# Designing a minibinder for RNA 2',3'-cyclic phosphodiesterase

The target is RNA 2',3'-cyclic phosphodiesterase from Methylococcus.

Target sequence: MSALLPEPPPLRLFFALWPDAGVRETLGRLVRSLRRTVKGRWVEPDKLHLTLAFLGAVPAERLPELTAMTGDLDLPPFELALDRLEYWQRNRVLCLGASATPPLLIELVGILNSKLGRAGFPVERRPFRPHLTLARKAEAAWSAMPLKTSVTWPVDRVTLVESRLSRAGPLYLVRAEKQWRAMPEMAAMK

Starting binder: MKILSAEERMLQTAIAIIKKMKAEYKQLFGLKTEEDYEDLIEFAFDLIADLIDEEEIEKVIRQ

All structures and effects on binding described here are computed predictions, not laboratory measurements.

## D36->E/E54->D

The starting binder, our current lead, has no reliably modelled position on the target. Does lengthening its D36 in helix 2 and shortening its E54 in helix 3 favour or disfavour binding?

Result: It disfavours predicted binding. Both charges are preserved and the placement stays uncertain, so no contact explains the decline.

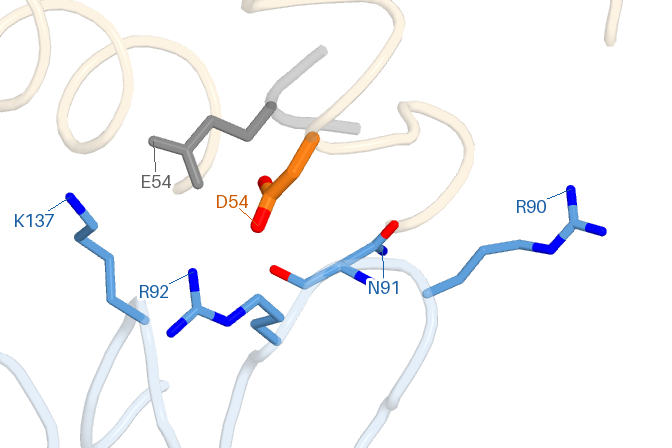
E54->D near target R90, N91, R92 and K137, with the old side chain gray, the new one orange and target residues blue. Dashes in these pictures mark polar contacts in a single prediction; some don't hold up in repeat predictions, and the text doesn't count them.

## F29->L/A49->V/L51->F

These changes resize hydrophobic side chains in binder helices 1 and 2, none with a known partner. Would this variant bind more weakly than the current lead, or more strongly?

Result: Probably neither; the predictions are roughly equal. The binder still does not settle, and the lead stays.

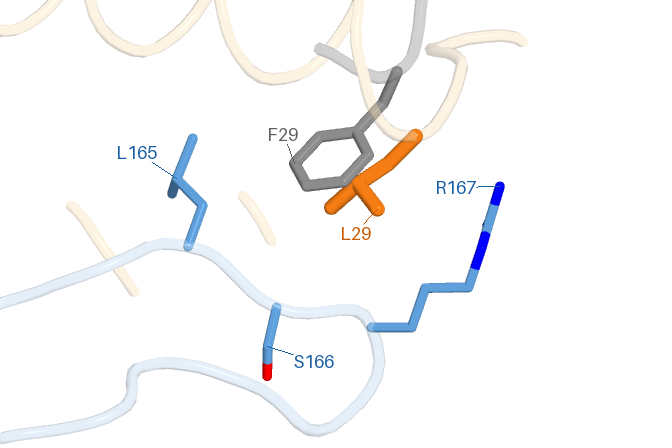
F29->L near target L165, S166 and R167.

## E7->D/E42->V/D53->Y

Here the binder's E7 in helix 1 shortens, while E42 in helix 2 and loop residue D53 lose their charges. Their contacts are unknown. What happens to the bound state?

Result: It is predicted to be destabilised. Without a dependable structure, the cause remains open.

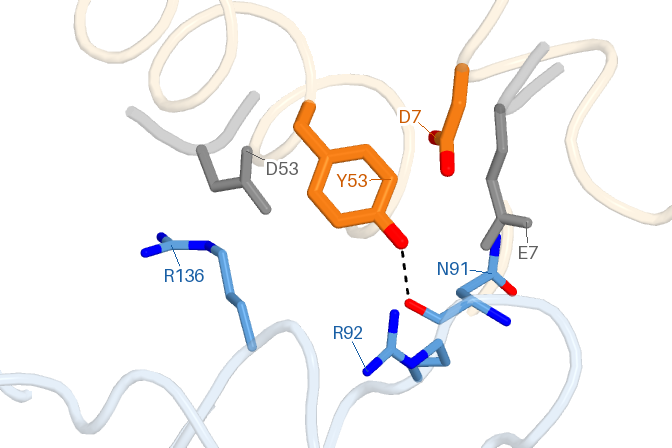
D53->Y and E7->D with target N91, R92 and R136, the old binder laid onto the new pose.

## M10->N/E54->Q

Neutral amides replace a methionine in binder helix 1 and an acid in helix 3, neither with an assignable partner. Does that favour binding or disfavour it?

Result: It is predicted to do neither. Placement remains uncertain, and we keep the starting design.

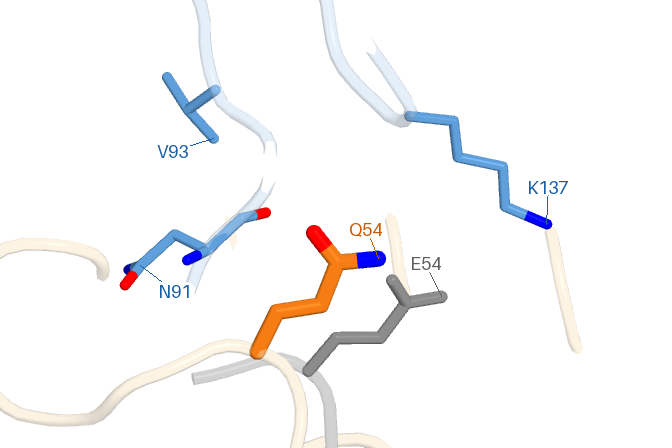
E54->Q near target N91, V93 and K137.

## E42->D/F45->A

Binder helix 2, its contacts still undefined, takes a shorter acid and loses an aromatic ring. Should we expect weaker binding or stronger?

Result: Stronger, the prediction says, and this becomes the current lead. A defined complex appears: D42 forms salt bridges with target R41 and R136, and A45 rests against that same R136. Smaller side chains may let the helix approach this basic patch, though neither change is tested alone.

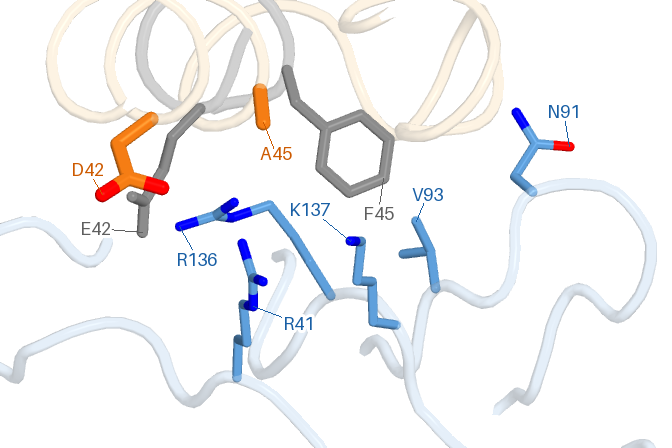
E42->D/F45->A near target R41, R136 and K137.

## D46->S/E55->W

In binder helix 2, D46 pairs with target R136, while E55 in helix 3 has no lasting partner. How would you characterise the impact of serine and tryptophan here?

Result: The modelled bound state is greatly destabilised and loses its defined position. Removing the D46 charge is a plausible cause, although the tryptophan may contribute.

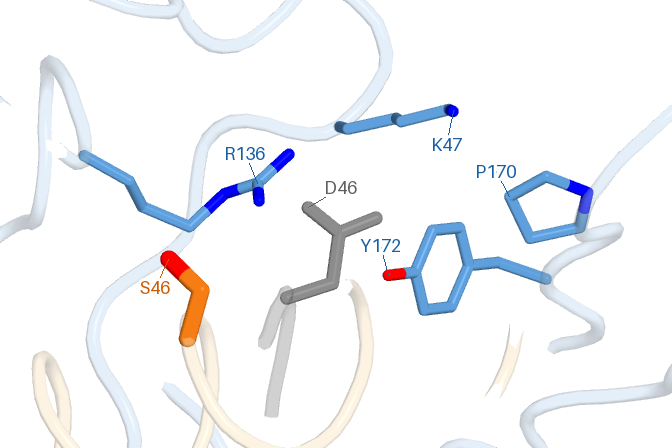
D46->S laid onto the earlier pose, near target R136, P170 and Y172.

## E24->D/Y25->R

Both binder residues lie in helix 1 against target L165, and E24 also forms a salt bridge with target R12. Do a shorter acid and an arginine favour binding?

Result: They strongly disfavour predicted binding, leaving no clear placement. Aspartate may fall short of target R12, while the new arginine could repel it.

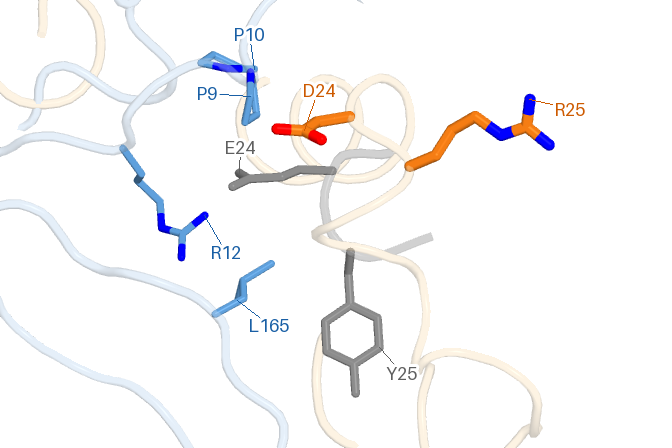
E24->D/Y25->R laid onto the earlier pose, near target R12 and L165.

## M21->E/E54->G

The binder's M21, in helix 1, touches target R12; its E54 pairs with target R136 and leans on target K137. Would glutamate and glycine weaken binding or strengthen it?

Result: Binding is predicted to be far weaker, with no reliable arrangement. Glycine removes a salt bridge and may loosen helix 3, but the lost methionine could matter too.

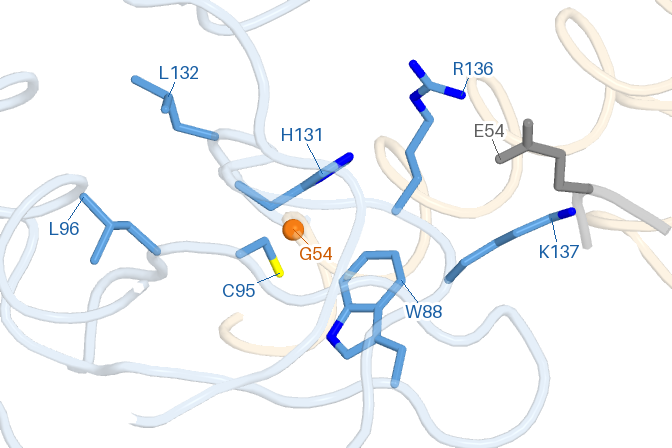
E54->G laid onto the earlier pose, with target H131, R136 and K137.

## E54->S

Now only the binder's E54 changes, giving up the acid that meets target R136 and K137. What does serine do to the bound state?

Result: It greatly destabilises the modelled complex, which again becomes ill defined. This suggests that the lead needs a long acidic side chain here to reach the basic patch.

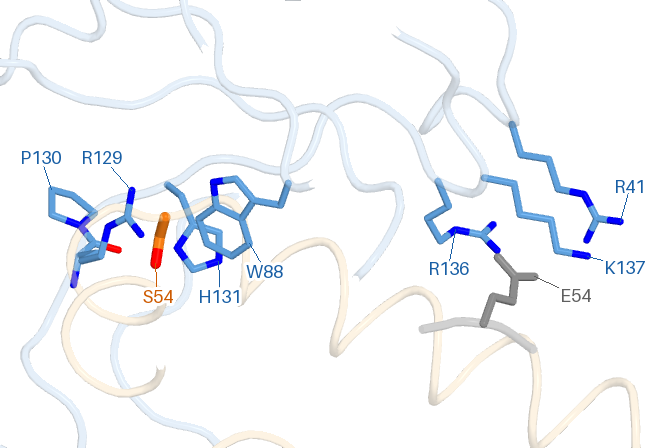
E54->S laid onto the earlier pose, with target R41, R136 and K137.

## K20->N

In binder helix 1, K20 only grazes target A57. Does a shorter, neutral side chain favour or disfavour binding?

Result: It strongly favours predicted binding and joins the current lead. N20 hydrogen-bonds to target R12 and the target's P10 backbone, and nestles against R12 and A57. Replacing a positive charge near an arginine with a hydrogen-bonding amide probably helps. Elsewhere, binder M10, T13 and M21 gain contact with target E124, F54 and L165 respectively, while binder F29 and E54 release target L165 and K137.

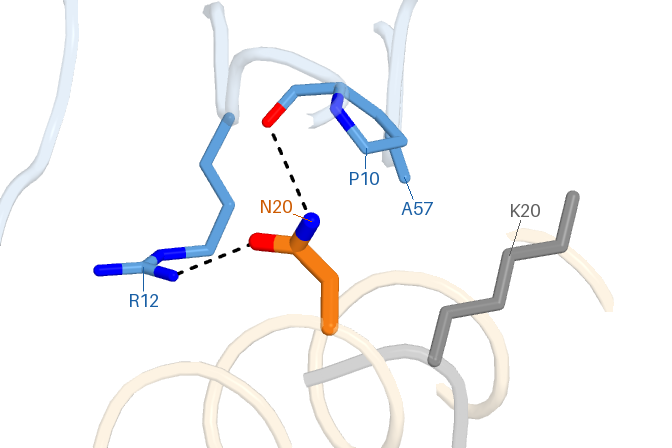
K20->N near target P10, R12 and A57.

## D42->N/D50->K

In binder helix 2, D42 now pairs with target R136 and K137, and D50 hydrogen-bonds to target H131. With one acid neutralised and the other's charge reversed, is binding weaker or stronger?

Result: Far weaker in the prediction, with no settled placement. A less negative helix probably suits this basic surface poorly.

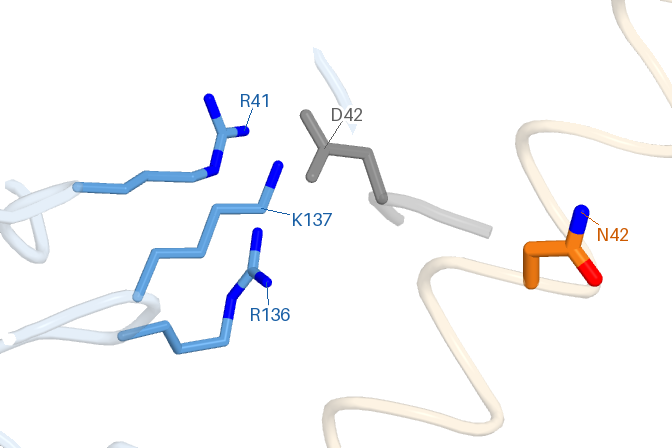
D42->N laid onto the earlier pose, near target R41, R136 and K137.

## I17->T/F43->Q

I17 in binder helix 1 covers target F54 and G56; F43 in helix 2 lies against target L165, A168 and G169. How do polar replacements affect the bound state?

Result: The computed bound state is greatly destabilised, and its contacts cannot be trusted. Reduced hydrophobic packing may be responsible in this setting.

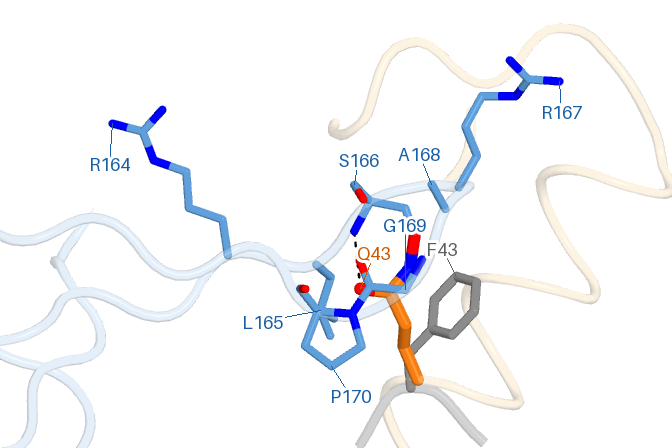
F43->Q beside the target stretch from R164 to P170.

## F43->Q

Take the glutamine by itself, removing the binder's ring from target L165, A168 and G169. Does it favour binding or disfavour it?

Result: It strongly disfavours predicted binding, and the placement is uncertain. With the rest of the lead unchanged, glutamine apparently cannot make up for the ring.

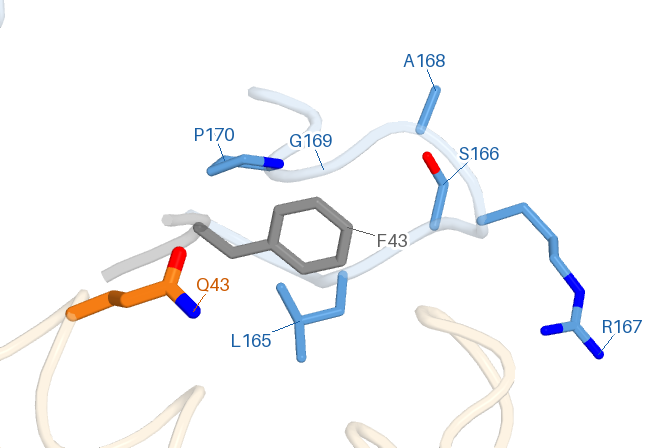
F43->Q laid onto the earlier pose, near target L165, A168 and G169.

## A16->L/I17->H/D46->V

In binder helix 1, A16 skims target A57 and I17 meets target F54 and G56. D46 pairs with target R41 and R136 and touches target P170. Would this variant bind more weakly or more strongly?

Result: Far more weakly, by prediction, and without a defined position. As with D46->S, the missing acid is a suspect, though crowding along helix 1 is also possible.

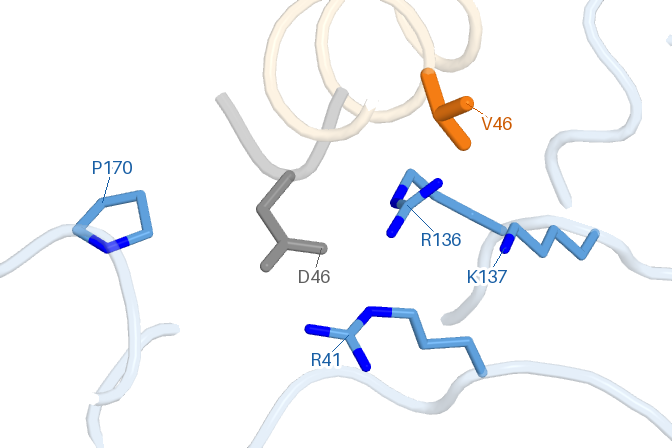
D46->V laid onto the earlier pose, near target R41, R136 and P170.

## A6->D/F43->I/E54->D

A6, early in binder helix 1, touches target R125. F43 lies against target L165, A168 and G169, and E54 pairs with target R136. How would you expect the bound state to respond?

Result: It is predicted to be greatly destabilised, despite a new salt bridge from D6 to target R125. I43 shifts to target G169 and P170, D54 scarcely reaches target R136, and N20 loses its bond to target P10. These losses may outweigh the new pairing.

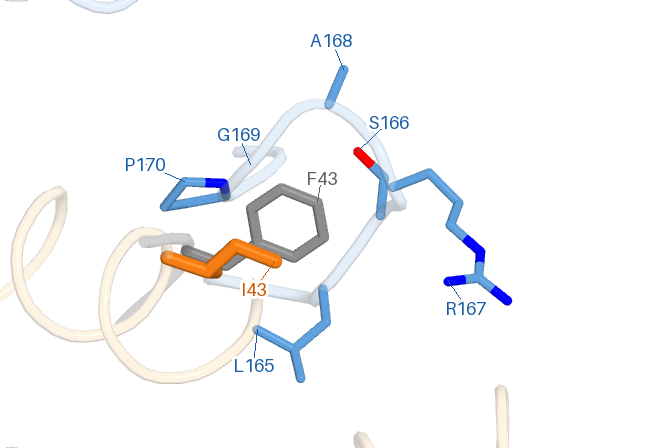
F43->I near target L165, G169 and P170.

## T13->N/A49->G

T13 in binder helix 1 rests on target F54. A49 in helix 2 touches target R136 and makes a backbone hydrogen bond with target N91. Do asparagine and glycine favour binding?

Result: They strongly disfavour it in the prediction. N13 moves to target P122, and G49 keeps the backbone bond but leaves target R136. Binder M10 and N20 also release target E124 and P10, suggesting that helix 1 sits differently.

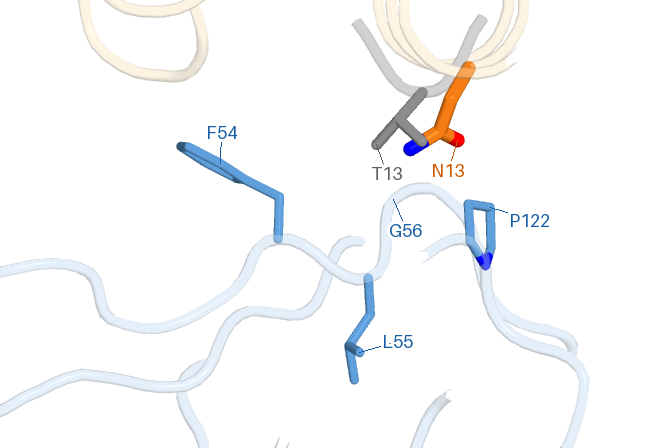
T13->N near target F54, G56 and P122.

## I17->T/F43->Q/A49->G

In the current lead, I17 covers target F54 and G56, F43 meets target L165, A168 and G169, and A49 contacts target N91 and R136. Would changing them together weaken binding or strengthen it?

Result: Predicted binding is stronger, and this variant takes the lead. T17 keeps the old packing, adds target R12 and hydrogen-bonds to the target's A57 backbone. Q43 lies along target L165, G169 and P170 and bonds to the target's S166 backbone. G49 retains its bond to target N91.

Only A49->G separates this variant from I17->T/F43->Q, yet the same glycine fares badly alongside T13->N. Perhaps removing the methyl group lets the helices settle where these particular polar groups find backbone partners.

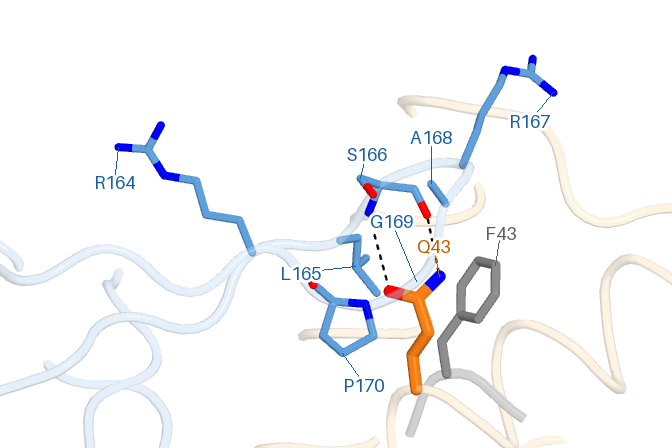
F43->Q near target L165, S166, G169 and P170.

## What the target wants

The best design overall carries I17->T/K20->N/E42->D/F43->Q/F45->A/A49->G and is predicted to bind far better than the start.

Final binder: MKILSAEERMLQTAIATIKNMKAEYKQLFGLKTEEDYEDLIDQAADLIGDLIDEEEIEKVIRQ

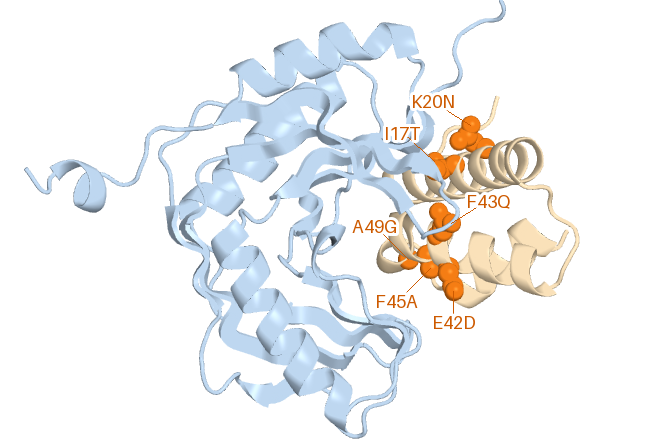
The final complex, with the target pale blue, the binder pale orange and side chains that differ from the start as orange spheres.

The predictions favour acids facing the target's basic surface. Binder D42, D46, D50 and E54 engage the patch formed by target R41, R136 and K137, and binder D53 pairs with target R90. Beside these acids, hydrophobic L47, I48 and L51 cover target F54.

Along binder helix 1, they favour a neutral amide over lysine at position 20, joining M21 and E24 around target R12, while aromatic Y25 and F29 lie against target L165. In helix 2, a small A45 does well together with D42. Polar T17 and Q43 are favoured as a set with G49; with alanine at 49, the hydrophobic I17 and F43 fare better.

The predictions argue against stripping charge from the interface acids, shortening E54, or assuming that a change behaves alone as it does in combination.